# Exploring a minibinder interface, change by change

The target is a CobQ/CobB/MinD/ParA nucleotide binding domain-containing protein from Eubacteriales.

Target sequence: MKLKKFIIIAGNYGSGKTEISLNLALAAAREGKRTMLLDMDIVNPYFRSSVKEEELEAEGIRVVKPCFANTTVDVPSLPAEIYSPFDLPLDRAIFDAGGDPVGASALGQLHEKFAAHESETEFLYIINAMRPMQGNSDEIIGMLREIEEASKVRVTGLVNNTNLAAQTAVETVIEGQRILEEVSAKTGIPQKGVAVREDLAVQAAGLLPGKEIFPVRIFLRPDWLDETE

Starting minibinder sequence: MTIKEEIEELEKKLYKVYKKILETYKESPEELKKLDDEEREEFEKIRFILLIKLRREFRKLDDKIFKLQIKQYQEKKR

Predicted structure:
């Protein structure tokens, strides 16, 4: 699938946006692309663990994340390095936005840069129709519009990431696809792809002709998945 | 209570937490305009701590719902 230089990733809580960001960054780096991954969620950044950061850096990916050095501002701030992708010789920069308008508002610091680079920018909205507040098209559109308002950037593509993690069957993906099509029809935003666990990709491709299939690996495991009680 | 009913009850709690996150984020108390830099920084630190706490509660509820959804799905496949 052909992606643009600047990729903004957003989605509601539990949509899997960070998994998609990781998969896209690793795929780009393994194709030899000079890749930067930026964690834009100043309230609860997902890249606080050094283990995942080290793995990405071993693949040649530059990781930028919020810093907790206080100045006169009230919260952890995004480092000046978030502006660097627009002036560096990069092939790909992935901006992992927060999962709500709070997280997306931090992205708004860059809205003039994204506007100046509109033809090189994609804003992908990640949907998991099995999650709360993502179960119907009106709920999805409501959050999508709040994120657009907070970030000052328009969503340009939808991604079906409907799943039940390890329990995902291809029928789960197909059920999510129906909702994705409703969102696309109501908003006019085109669907960019279907993210599906690698072992389901061939089956999903057969059942969703004409859709772009993104095989994904699961890097982030919820702690409770390993509990027996 | 059925698994479906339990999920619905948890979803109601989840929605309430979400609305509180938005309200906390959008809050712009007039007292903030009167504060000096140190006072404003302290106020925003308290708001930030509250946002983290609310996001953690949201995640706990979402995880419980997901766990129940998996159980429900497994029962349907049997």
């Amino acid at each position: 699938m052909k992606l643009k230089k600047f990729i903004i990733i957003a989605g509601n809580y539990g949509s899997g946006k960070t998994e998609i960001s990781l998969n896209l960054a690793l795929a780009a780096a393994r194709e030899g692309k000079r890749t930067m991954l930026l964690d834009m969620d100043i309230v609860n950044p997902y890249f606080r663990s050094s283990v995942k950061e080290e793995e990405l850096e071993a693949e040649g990916i530059r990781v930028v994340k919020p810093c907790f050095a206080n100045t006169t501002v009230d919260v952890p701030s995004l480092p000046a390095e978030i502006y660097s992708p627009f002036d560096l010789p990069l092939d790909r920069a992935i901006f992992d936005a927060g999962g709500d308008p709070v997280g997306a508002s931090a992205l708004g610091q860059l809205h003039e840069k994204f506007a100046a680079h509109e033809s090189e920018t994609e804003f992908l909205y990640i949907i998991n129709a099995m999650r709360p507040m993502q179960g119907n098209s009106d709920e999805i559109i409501g959050m999508l519009r709040e994120i657009e308002e907070a970030s000052k950037v328009r969503v340009t593509g939808l991604v079906n990431n409907t799943n039940l993690a390890a329990q995902t069957a291809v029928e789960t993906v197909i059920e999510g696809q129906r909702i994705l099509e409703e969102v696309s029809a109501k908003t006019g935003i085109p669907q960019k792809g279907v993210a599906v666990r690698e072992d389901l990709a061939v089956q999903a491709a057969g059942l969703l002709p004409g859709k772009e299939i993104f095989p994904v690996r699961i890097f982030l495991r919820p702690d409770w998945l390993d509990e027996t009680e | 209570m059925t698994i479906k009913e339990e999920i619905e009850e948890l979803e109601k709690k989840l929605y309430k937490v979400y609305k509180k996150i938005l309200e906390t984020y959008k809050e712009s108390p007039e007292e903030l305009k009167k504060l000096d830099d140190e006072e404003r920084e302290e106020f925003e630190k308290i708001r930030f701590i509250l946002l983290i706490k609310l996001r953690r509660e949201f995640r706990k509820l979402d995880d419980k719902i997901f766990k129940l959804q998996i159980k429900q799905y497994q029962e349907k496949k049997r």

All structures and binding outcomes here are computed predictions, with no laboratory measurement behind them.

## 1. What do Tyr25Arg and Glu44Ser do to the binder?

Prediction: The candidate ranks lower, so the start remains the working design. Tyr25, in the binder's first helix, rests against target Val102 and hydrogen-bonds to Ser105. Arginine instead meets target Pro101 and forms a salt bridge with Glu146, which may not repay the loss of the ring. Binder position 44, in the third helix, has no lasting contact either way, though its effect cannot be separated.

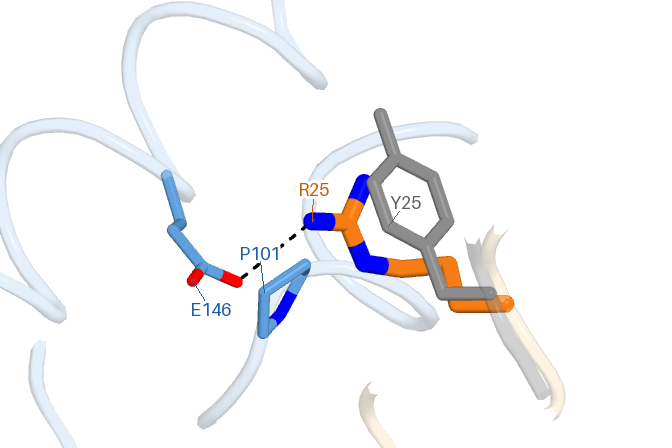
Tyr25Arg near target Pro101 and Glu146, with the old binder overlaid on the new pose (old side chain gray, new orange, target residues blue). Here and below, any dashes link polar atoms that lie close in one sampled model; the description keeps to bonds found in a majority of the models.

## 2. How does the binder fare with Glu11Ser and Phe58Tyr?

Prediction: It ranks about the same, and neither change is kept. Either ring at third-helix position 58 lies against target Tyr13 and Met133, so the added hydroxyl appears to offer little. In the first helix, serine gives up only a glancing contact with target Pro132.

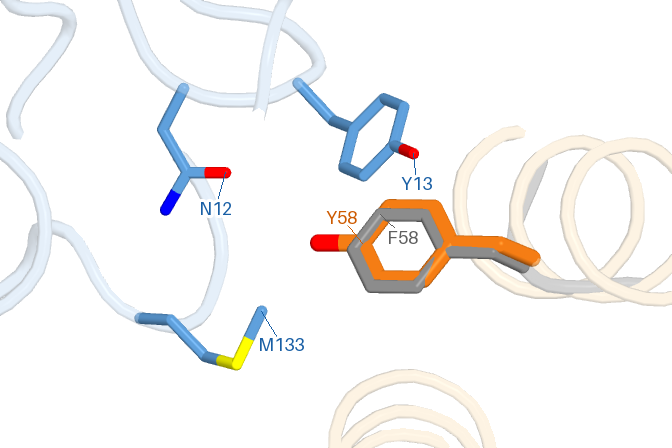
Phe58Tyr beside target Asn12, Tyr13 and Met133.

## 3. What follows from Glu41Arg and Arg59Lys?

Prediction: The modelled interface improves, and both third-helix changes enter the working design. Binder Glu41 has no regular partner, whereas the longer arginine hydrogen-bonds to target Thr72. Lysine at 59 drops a faint contact with target Asn44. The new bond may explain the gain, but neither change is tested alone.

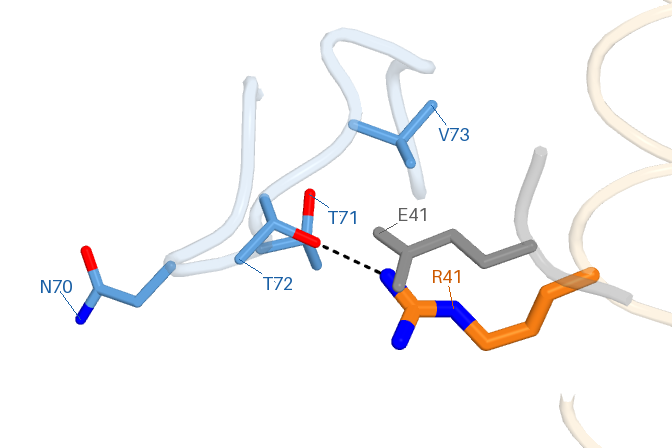
Glu41Arg near target Asn70, Thr71, Thr72 and Val73.

## 4. What is the effect of Leu51Ile with Phe58Leu?

Prediction: The ranking holds steady, and the working design stays as it is. In the binder's third helix, position 51 keeps target Val102 but loses Val43, while position 58 keeps target Tyr13 but loses Met133. Binder Arg55 also leaves target Tyr13. New packing by binder Phe48 and Asp62, against target Ile42 and Tyr13 respectively, may compensate.

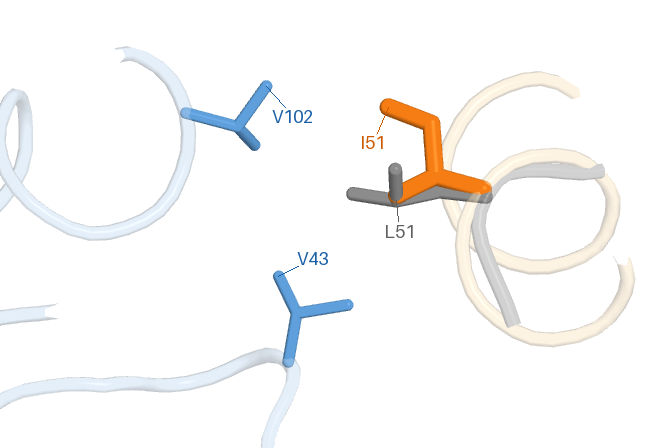
Leu51Ile with target Val43 and Val102.

## 5. What happens with Ile21Tyr?

Prediction: This change is predicted to strengthen binding and is carried forward. In the binder's first helix, isoleucine touches target Tyr13. Tyrosine instead lies against target Asp100 and Val102 and hydrogen-bonds to Asp100. A rigid ring with a polar tip seems to fit this partly greasy, partly acidic patch. Nearby contacts also shift, with binder Arg55 losing its polar links to target Tyr13 and Asp41.

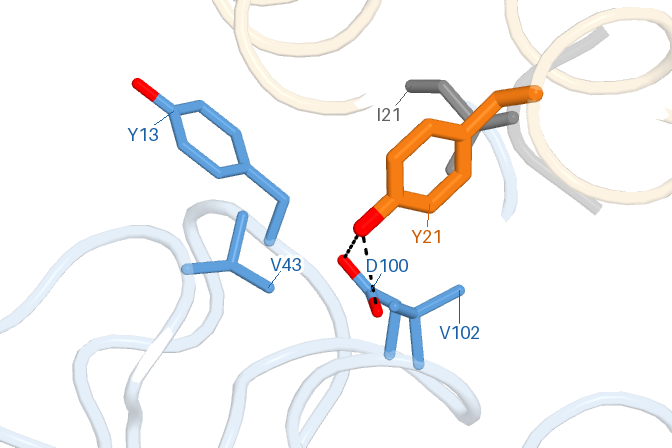
Ile21Tyr among target Tyr13, Val43, Asp100 and Val102.

## 6. Where do Tyr21Lys and Arg41Phe leave the binder?

Prediction: The candidate is roughly level with the working design and is set aside. Lysine replaces the tyrosine's packing and hydrogen bond with a salt bridge to target Asp100, possibly an even trade. Binder Arg41 no longer has a steady partner in the working design, and phenylalanine finds none, casting doubt on the importance of the earlier bond to target Thr72.

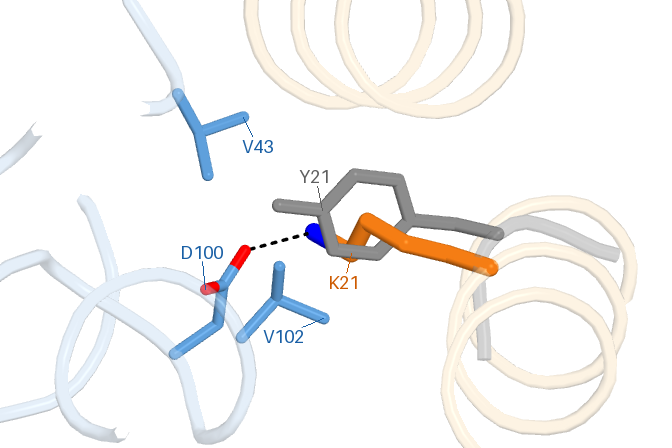
Tyr21Lys near target Val43, Asp100 and Val102.

## 7. How does Phe66Tyr compare?

Prediction: The modelled interaction is essentially unchanged, so phenylalanine stays. Both rings at this third-helix position contact target Arg131, Leu164 and Trp224. Tyrosine loses target Ala165, and its hydroxyl gains no hydrogen bond.

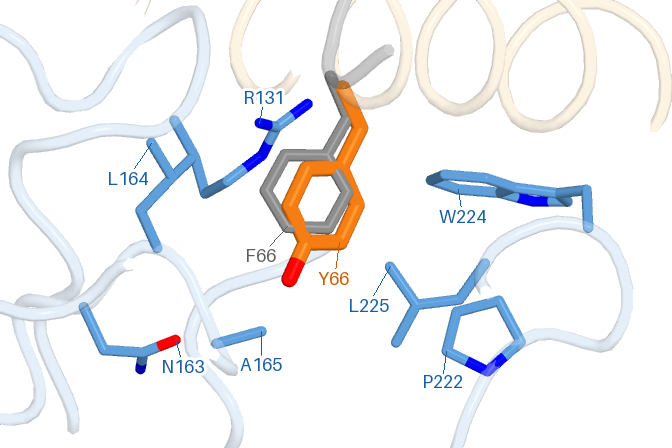
Phe66Tyr with target neighbors including Arg131, Leu164, Ala165 and Trp224.

## 8. What comes of Tyr21Arg?

Prediction: The candidate ranks far worse and is discarded. Binder Tyr21 engages target Asp100 and Val102, but the arginine variant cannot be placed reliably on the target, so no new contacts can explain the drop. Since lysine is tolerated in candidate 6, positive charge alone is an unlikely cause. Arginine's broad, branched tip may fit poorly.

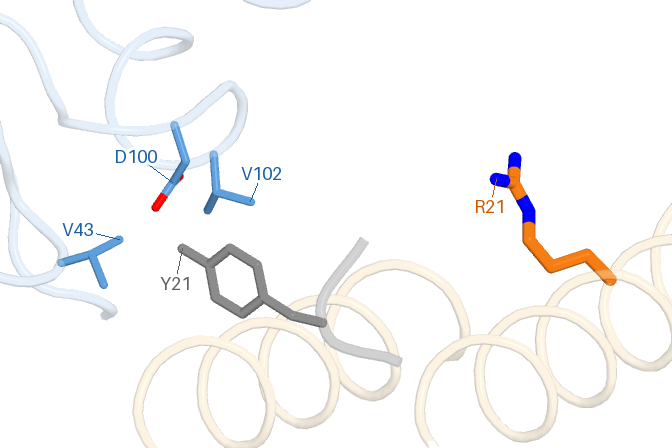
Tyr21Arg, overlaid on the earlier design's pose, near target Val43, Asp100 and Val102.

## 9. How do Leu51Trp and Asp63Val affect the interface?

Prediction: The modelled interface deteriorates, and both changes are dropped. Binder Leu51 now only grazes target Val102, while tryptophan presses against Val43 and Val102. Farther along the third helix, valine preserves the aspartate's contact with target Trp224. Binder Phe48 loses target Ile42, so the bulky tryptophan may disturb nearby packing, although removing the charge at 63 could also matter.

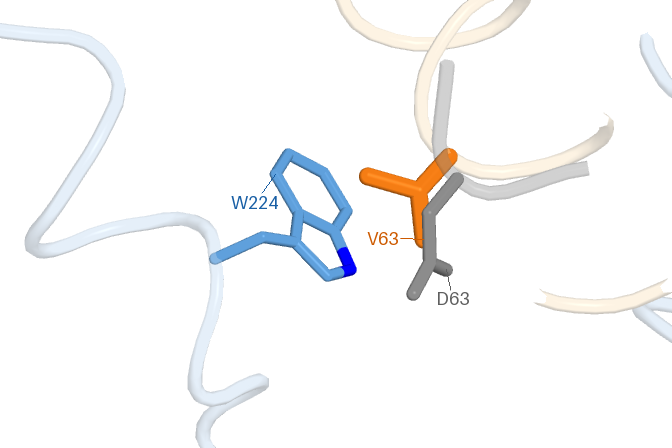
Asp63Val beside target Trp224.

## 10. What do Glu44Asp and Phe66Gln bring?

Prediction: There is little difference in rank, and neither is adopted. Either acid at binder position 44 just brushes target Val75. Glutamine at 66 retains target Arg131 and Trp224 but loses Leu164 and Ala165, suggesting that the ring's extra hydrophobic contact is dispensable here.

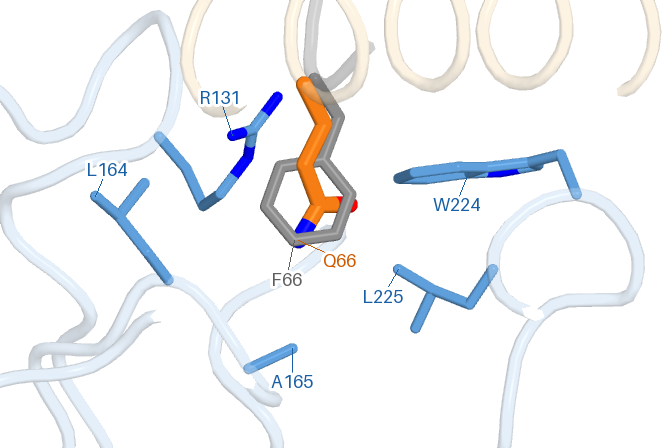
Phe66Gln near target Arg131, Leu164, Ala165, Trp224 and Leu225.

## 11. What about Tyr15Trp together with Asp63Ile?

Prediction: Expected binding stays much the same, and the working design stands. Binder Tyr15, in the first helix, sits against target Met133 and Glu139 and hydrogen-bonds to the latter. Tryptophan keeps the packing without that bond, perhaps offset by a hydrogen bond from binder Tyr18 to target Glu146. Isoleucine at 63 still meets target Trp224, hinting that the acid is not essential.

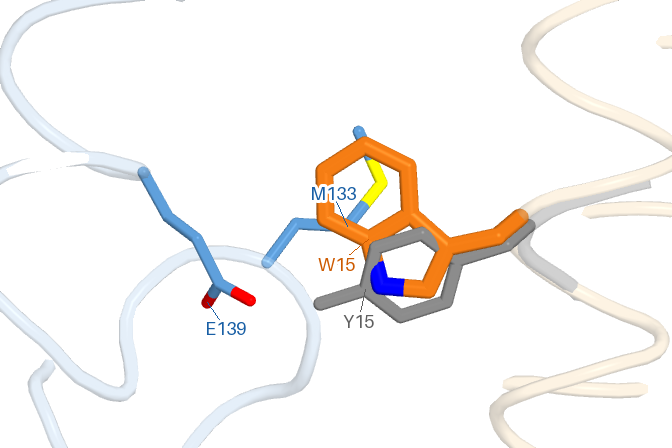
Tyr15Trp alongside target Met133 and Glu139.

## 12. How does the binder respond to Phe58Asp?

Prediction: The rank scarcely moves, and the change is not retained. Aspartate gives up the ring's packing against target Tyr13 and Met133 and finds no stable replacement. Shifts elsewhere, including a salt bridge from binder Lys26 to target Glu146, might compensate. Together with the tyrosine and leucine variants, this suggests a permissive position.

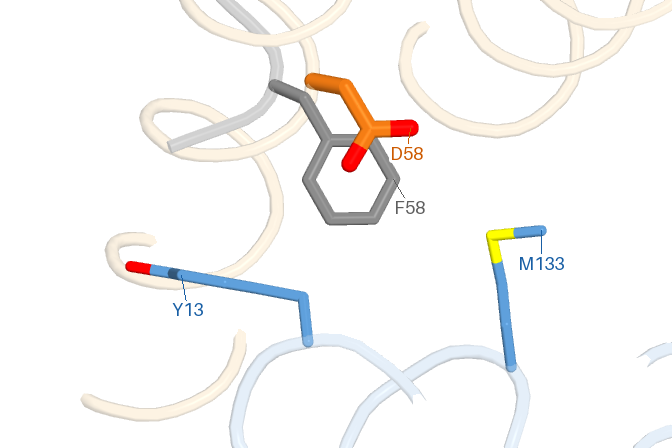
Phe58Asp with target Tyr13 and Met133.

## 13. What results from Tyr25Phe and Phe66Trp?

Prediction: The two designs rank similarly, so the working design is kept. Phenylalanine at 25 cannot hydrogen-bond to target Ser105 but nestles against it, Pro101 and Val102. Set beside candidate 1, this suggests that the ring matters more than the hydroxyl. Tryptophan at 66 holds target Arg131, Leu164 and Trp224 while losing Ala165.

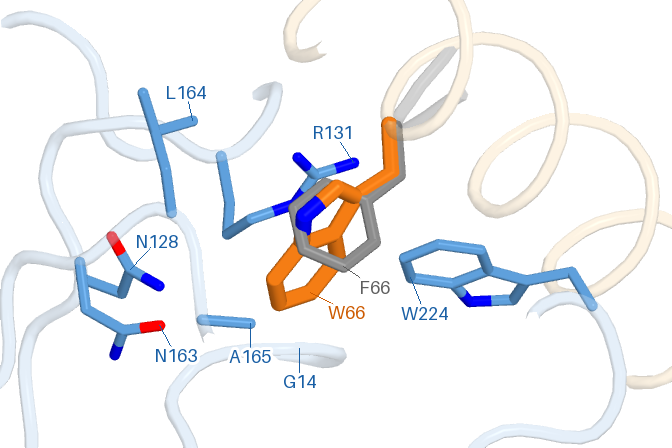
Phe66Trp amid target residues including Arg131, Leu164, Ala165 and Trp224.

## 14. How do Arg55Phe and Gln69Tyr play out?

Prediction: The modelled interaction gets stronger, and both third-helix changes join the working design. Binder Arg55 contacts target Tyr13 and Val43 and forms a salt bridge with Asp100, whereas phenylalanine settles against Val43 and Asn44. Tyrosine at 69 trades hydrogen bonds to target Arg131 and the Met130 backbone for packing against Pro132. Binder Asp63 also gains a hydrogen bond to target Tyr13.

Rings may suit these loops because they cover surface without the cost of stripping water from strongly polar groups. Neither change can be credited separately.

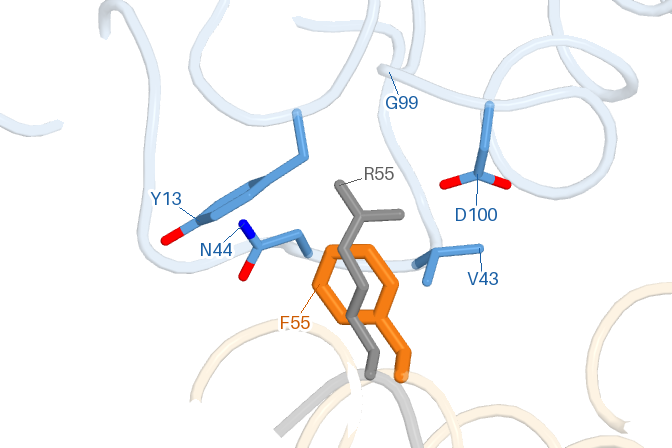
Arg55Phe near target Tyr13, Val43, Asn44, Gly99 and Asp100.

## 15. What happens with Asp62Asn and Ile65Val?

Prediction: The candidate ranks about equally, and neither third-helix change is taken up. Asparagine turns the salt bridge with target Arg131 into a hydrogen bond while still touching Tyr13 and Pro132. Valine, like isoleucine, reaches target Pro132. A neutral polar group and a smaller hydrophobic one apparently suffice.

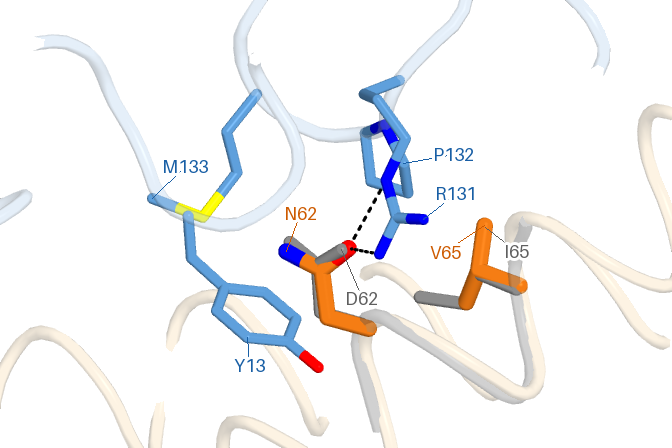
Asp62Asn and Ile65Val beside target Tyr13, Arg131, Pro132 and Met133.

## Which design ranks highest?

Candidate 14 is the best overall and ranks far higher than the start. It carries Ile21Tyr, Glu41Arg, Arg55Phe, Arg59Lys and Gln69Tyr, and its interface is predicted with confidence.

Final sequence: MTIKEEIEELEKKLYKVYKKYLETYKESPEELKKLDDEERREFEKIRFILLIKLFREFKKLDDKIFKLYIKQYQEKKR

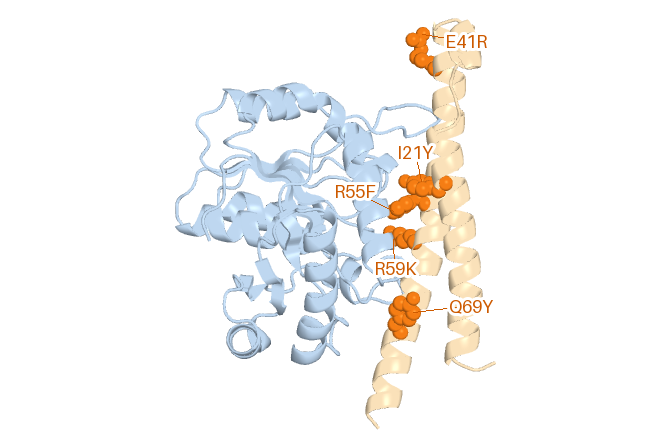
The final complex, with the target pale blue, the binder pale orange and side chains that differ from the start as orange spheres.

## What does this target want from a binder?

The predictions favor an aromatic-rich face formed by the binder's first and third helices. On the first, the clearest preference is tyrosine at 21, against target Asp100 and Val102, with a ring at 25 beside Val102 and Ser105. Binder Leu14, Tyr15 and Tyr18 surround target Met133.

On the third, the predictions favor Phe55 and Tyr69 as a pair, covering target Val43 and Pro132 respectively. Binder Arg41 and Lys59 are also favored together, for less clear reasons. Position 62 accepts an acid or amide facing target Arg131, and 65 accepts isoleucine or valine. Binder Phe48, Ile52, Ile70 and Tyr73 add packing but are untested, while positions 58 and 66 tolerate varied side chains without gain.

The predictions argue most strongly against arginine at 21. Arginine at 25 and tryptophan at 51 also look best avoided, though each is seen only alongside another change.